User: The target is the cell division protein SepF from Acholeplasmataceae.

Target sequence: MGLFSFFKKKPKEEAIKKQETVELIIFEQLEDADDTHLTRLATELINGKPLVINLEQLDIDGANKVIAFLSGVIYTIEGEISNIKEKIFLFGPTDVYTDGSVRKLLENL

Starting minibinder: QSEALSLSGPEYKAFLRFGESEDGFEIFKKYAVFQVKRNMELIEESGEEVSKKVKKLAKKLIKSVKKGGIDRETLIELYSDVMEALAEN

Predicted complex (target, then binder):
Amino acid sequence: MGLFSFFKKKPKEEAIKKQETVELIIFEQLEDADDTHLTRLATELINGKPLVINLEQLDIDGANKVIAFLSGVIYTIEGEISNIKEKIFLFGPTDVYTDGSVRKLLENL
Amino acid sequence: QSEALSLSGPEYKAFLRFGESEDGFEIFKKYAVFQVKRNMELIEESGEEVSKKVKKLAKKLIKSVKKGGIDRETLIELYSDVMEALAEN
Repeated sequence: MGLFSFFKKKPKEEAIKKQETVELIIFEQLEDADDTHLTRLATELINGKPLVINLEQLDIDGANKVIAFLSGVIYTIEGEISNIKEKIFLFGPTDVYTDGSVRKLLENL
Repeated sequence: QSEALSLSGPEYKAFLRFGESEDGFEIFKKYAVFQVKRNMELIEESGEEVSKKVKKLAKKLIKSVKKGGIDRETLIELYSDVMEALAEN
């Protein structure tokens, strides 16, 4: 809609900025690998919100459980997993199915 | 970005907890700088000018992160100030 010239920006049209995928990231510090946490995070991921999850508080078995569970979700949505620092992982959809904004973030980390 | 940085949002509280970790805080700092720069880019790409308020607050945030030693609460406050100013642009 190209009403920028003499109309004041209509609040709904111009106030509705196109959100980039990187703006939707859920940041989570997991305290355990309980199924309730995993189900909630999977729902967010399926709804198109990338996850940045810090697993540092989990033992190896808990961390492996989280990664294995969310990797299954990632496979289904044709997403990607990146280890971005120590025990912090990003789970998100591929750039093919998004706007490339998360890849730009990763390149600047 | 309202969800992640809303004063009352549950995502904001999770974001605060994420930043309590040393490694989490390092990621948060980089994300905050990236987001501020990216939002200014998007305004310029749309043909609009970035306001003086946004430029001043963004410079303050970026400089504070680059200098080092910024604490979590200060970073969150600065980031919120920039995002509020961006919303007013």

Reply: All structures and changes in binding here are computed predictions, not measurements.

User: How is predicted binding affected by the binder replacements E3→K/G24→P/I27→A?

Reply: Very negatively, so the start remains the working design. Binder E3 forms a salt bridge with target K49, and I27 rests against target I84 and K85. The variant has no reliable placement. Charge reversal, a helix-disrupting proline and a smaller hydrophobic side chain could each contribute.

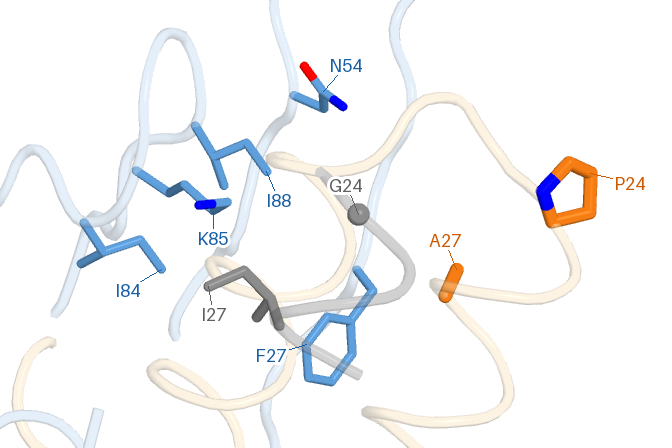
I27→A and G24→P overlaid on the earlier pose near target N54, I84, K85 and I88, with old side chains gray, new ones orange and target residues blue. Here and below, any dashes link polar atoms that lie close in one sampled model; the text follows the consensus of the predictions, so the two can differ.

User: Tell me plainly whether R38→A/L86→F helps or harms modelled binding.

Reply: It harms it greatly, and both are dropped. Alanine removes binder R38's salt bridge to target E20, while position 86 makes no lasting contact either way. The binder shifts, and its S21 loses a hydrogen bond to target E56. Losing arginine is the likelier cause, though it isn't isolated.

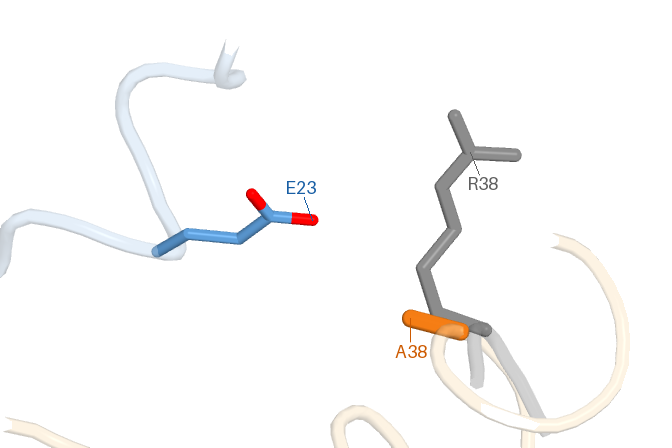
R38→A near target E23, with the old binder overlaid on the new pose.

User: Is S21→I/I27→A/Q35→M bad news for predicted binding?

Reply: Yes, very bad news, and none is kept. Binder S21 hydrogen-bonds to target N54 and E56, which an isoleucine side chain cannot do. Alanine again shortens I27, while Q35 only grazes target V22 and E23. The variant cannot be placed confidently, so any cause is conjecture.

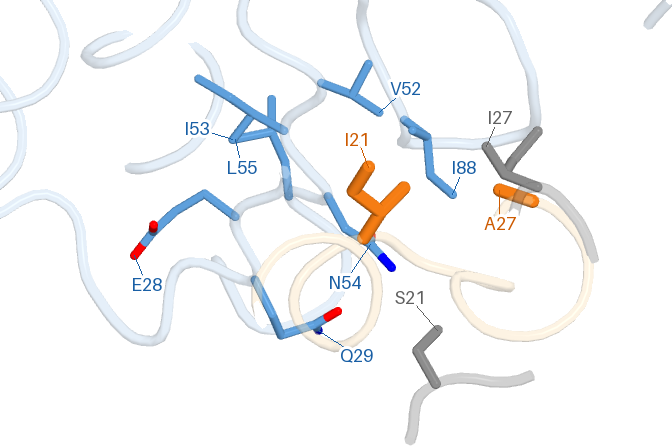
I27→A and S21→I overlaid on the earlier pose near target Q29, V52, N54 and I88.

User: What does S21→K/D23→S do to computed binding?

Reply: It improves it, and this becomes the working design. Binder D23, in helix 3, sits near the like charge of target E56; serine instead hydrogen-bonds to target N54 and E56. In the preceding loop, K21 gives up serine's bonds and lies against target Q29. The binder shifts, moving its I27 from target I84 to I88. Relief of repulsion plausibly helps, but neither replacement is tested alone.

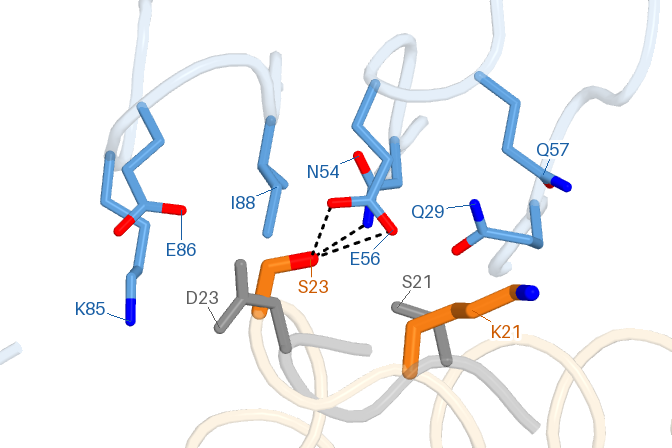
D23→S and S21→K with target Q29, N54, E56, K85 and E86.

User: Does Q1→D/S23→K/A87→L help or harm expected binding?

Reply: It harms it severely, so the working design stands. Binder Q1 has no stable contact, and A87 just brushes target F6. No trustworthy pose emerges, but lysine may be too long for the spot where binder S23 bonds to target N54 and E56.

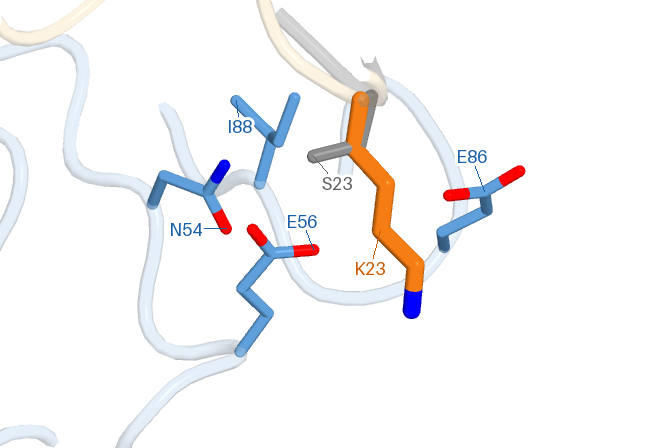
S23→K overlaid on the earlier pose near target N54, E56, E86 and I88.

User: Is A14→T/G24→P bad news for binding in the model?

Reply: Yes, by a wide margin, and both are discarded. Binder A14 lightly touches target F27 and E28, as G24 does target N54 and I88. The variant finds no convincing pose. Proline at 24 accompanies a second large loss, suggesting that it distorts helix 3, though threonine could also matter.

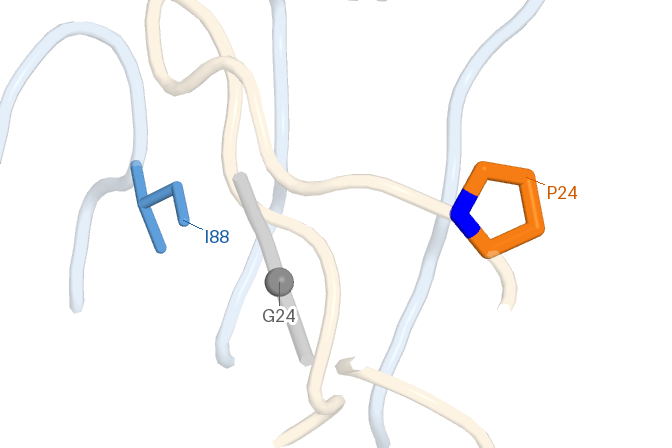
G24→P overlaid on the earlier pose beside target I88.

User: How does predicted binding respond to K30→D/Y31→M?

Reply: It falls sharply, so neither carries forward. Binder Y31 hydrogen-bonds to the backbone of target V22 and nestles against V22, F27 and L105. Methionine still touches target V22 and F27 but loses the bond and L105. Binder D30 retains target L105 but loses L109. The aromatic ring, its hydroxyl and lysine's long stem may all be useful here.

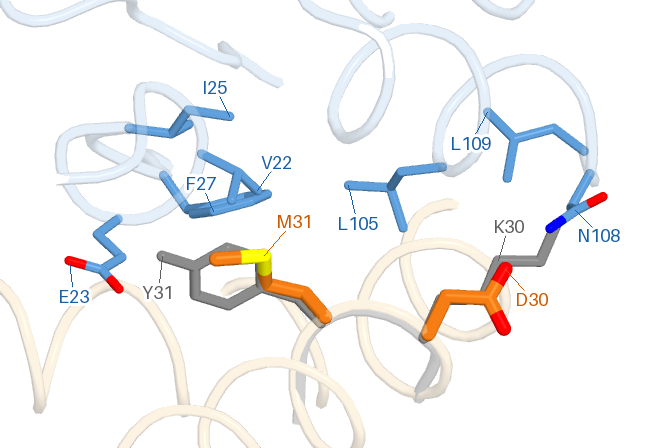
Y31→M and K30→D with target V22, F27, L105 and L109.

User: Plainly, does R17→F/K21→M/E88→R help or harm?

Reply: It harms predicted binding heavily and is set aside. Binder R17 skims target E28 and Q29, K21 leans on target Q29, and E88 has no regular partner. The variant's placement is uncertain; exchanging positive side chains for hydrophobic ones may suit this polar patch poorly.

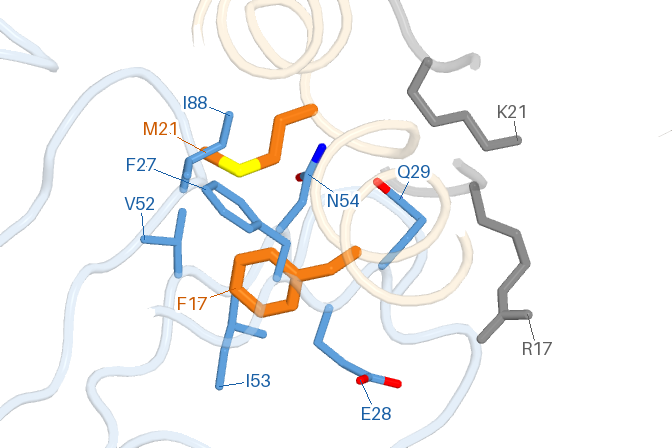
K21→M and R17→F overlaid on the earlier pose near target F27, E28, Q29 and N54.

User: Would A4→H/R17→L be bad news?

Reply: Yes, modelled binding is far worse, and the working design stays. Binder A4 has no persistent contact, R17 only marginal ones with target E28 and Q29, and the variant lacks a dependable pose. These contacts don't explain so large a loss.

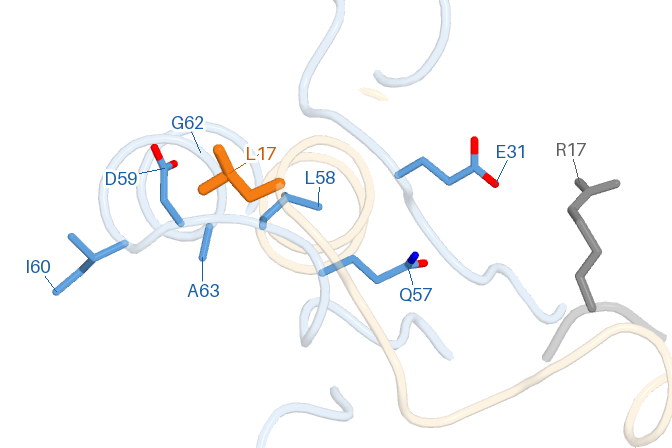
R17→L overlaid on the earlier pose near target E31, Q57 and D59.

User: How is computed binding affected by E11→L/K21→S/N89→H?

Reply: Very negatively, so none is retained. Leucine loses binder E11's salt bridge with target K49 and its contact with target I26. The restored S21 bonds to target N54, but in the shifted pose binder S23 loses its bonds to target N54 and E56. Position 89 stays unengaged. The lost interactions seem to outweigh a regained bridge between binder R38 and target E20.

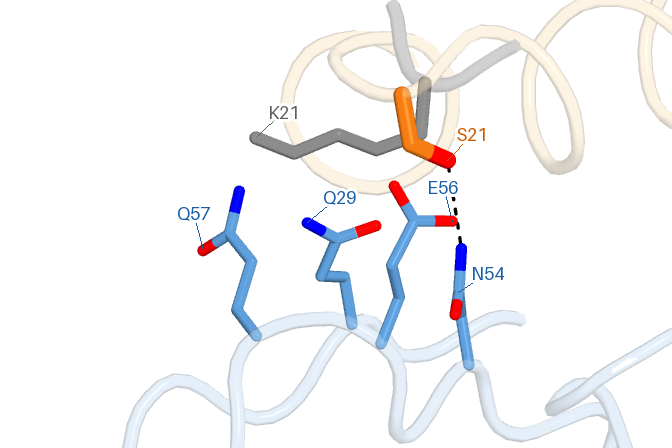
K21→S with target Q29, N54, E56 and Q57.

User: Tell me whether E11→S/E22→D/S23→D helps or harms predicted binding.

Reply: It harms it badly and is rejected, with no reliable pose. Serine cannot reproduce binder E11's salt bridge to target K49, and aspartate at 23 would return a negative charge to the vicinity of target E56. Binder E22 has no steady contact to lose.

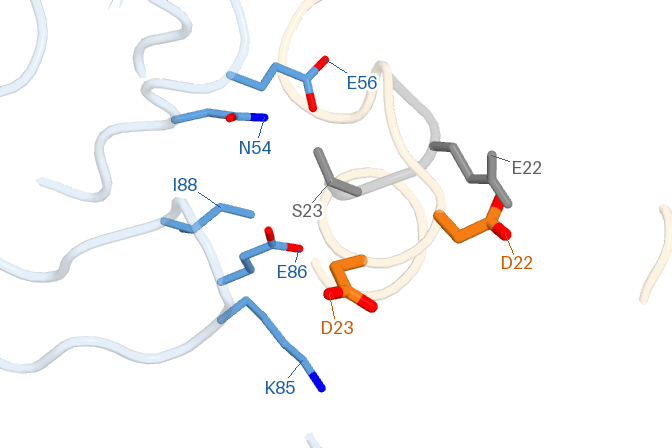
S23→D and E22→D with target N54, E56, K85 and E86.

User: Does L5→Q/Y31→N/M83→R spell trouble for modelled binding?

Reply: Yes, serious trouble, so the working design is unchanged. Binder L5 grazes target F4 and S5, and M83 lies against target F6. The variant can't be placed with confidence. Asparagine is probably too short to fill binder Y31's place among target V22, F27 and L105, but this step doesn't isolate it.

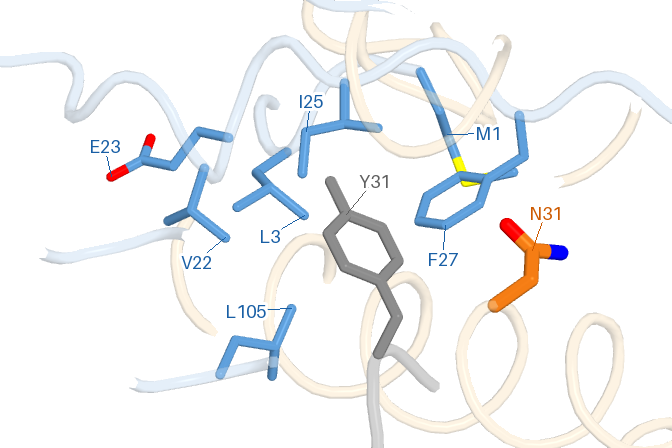
Y31→N overlaid on the earlier pose near target V22, F27 and L105.

User: What happens to expected binding with R17→H/N39→M/L42→Y?

Reply: It drops steeply, and all three are left behind. Binder N39 and L42 both meet target L3, with N39 also reaching target F6, while R17 is peripheral. Larger side chains might crowd the target's N-terminal segment, but without a credible pose the cause is unclear.

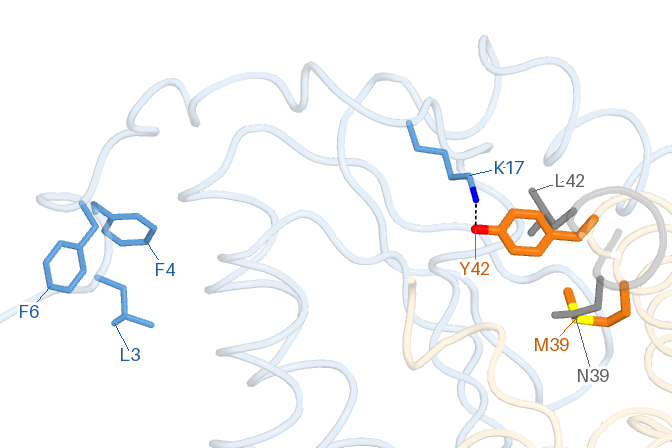
L42→Y and N39→M with target L3, F4, F6 and K17.

User: Is F18→W/K30→L a help or a harm to predicted binding?

Reply: A large harm, and neither stays. Binder F18 sits among target strand residues F27, V52, N54 and I88, and K30 lies along target L105 and L109. No clear pose results. Tryptophan may be too bulky for that site, or leucine may lack lysine's reach.

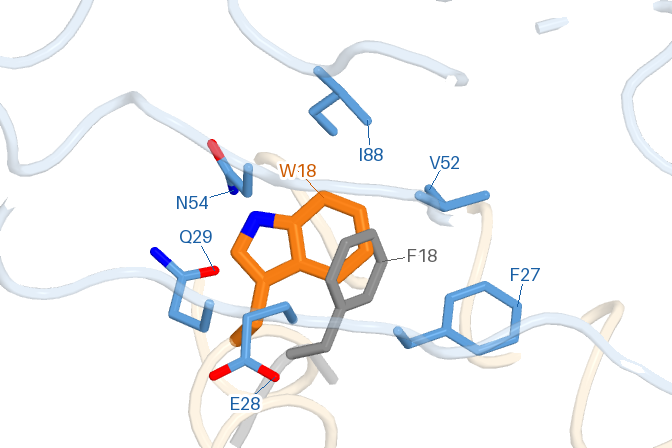
F18→W overlaid on the earlier pose near target F27, V52, N54 and I88.

User: Is S6→L/L7→M/G24→S bad news for computed binding?

Reply: No, it's good news, and all three join the working design. Where binder G24 only brushes target N54 and I88, serine hydrogen-bonds to N54. The pose adjusts, and binder K21 now also reaches target E56 and Q57. Binder L6 scarcely meets target E23 and M7 has no stable contact, so S24 is the likeliest contributor, though unproven.

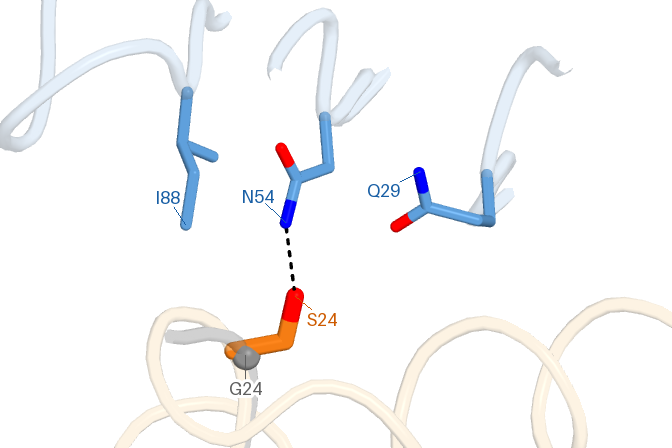
G24→S with target Q29, N54 and I88.

User: How is predicted binding affected by F15→I/K21→L?

Reply: Very negatively, so neither is adopted. Binder I15 still touches target F27, and L21 keeps lysine's neighbours, target Q29, E56 and Q57, while adding N54. However, the binder shifts, and its Y31 loses the bond to target V22's backbone. That loss, the missing aromatic ring or the missing charge near target E56 could be responsible.

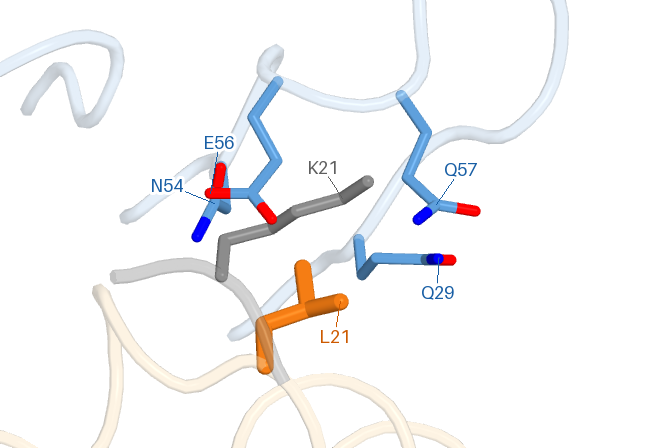
K21→L with target Q29, N54, E56 and Q57.

User: Which design is best overall?

Reply: The one carrying S6→L/L7→M/S21→K/D23→S/G24→S. It is predicted to bind far better than the start, with a confidently modelled interface.

Final sequence: QSEALLMSGPEYKAFLRFGEKESSFEIFKKYAVFQVKRNMELIEESGEEVSKKVKKLAKKLIKSVKKGGIDRETLIELYSDVMEALAEN

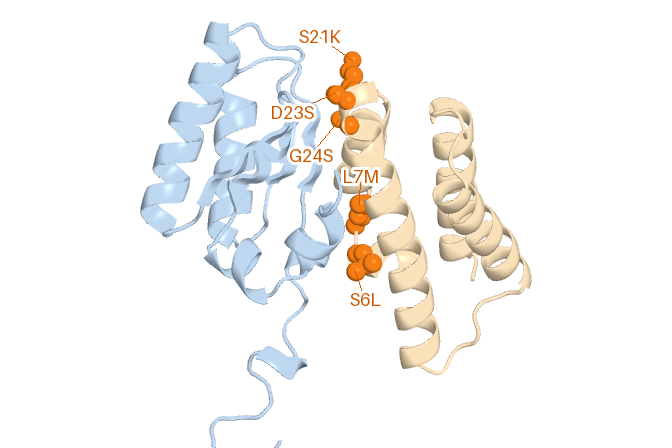
The whole final complex, with the target pale blue, the binder pale orange and side chains that differ from the start as orange spheres.

User: What does this target want from a binder?

Reply: The predictions favor a hydrophobic centre with polar edges, although every step combines replacements, so individual preferences are inferred. In the centre, binder F15 and F18 cover target F27, with F18 extending to target V52 and I88. Binder I27 supplies aliphatic bulk against target I88, L106 and L109, and Y31 combines aromatic packing with a hydrogen bond to target V22's backbone.

Beside target N54 and E56, they favor small hydrogen-bonding side chains, binder S23 and S24, with lysine at 21. Around the rim, binder E11, R17 and R38 pair with the opposite charges of target K49, E31 and E23 respectively, while binder K30 bonds to target E107's backbone.

They disfavor binders with proline at 24, aspartate or lysine at 23, hydrophobic residues at 17 or 21, tryptophan at 18, or smaller side chains at 15, 27, 31 and 38.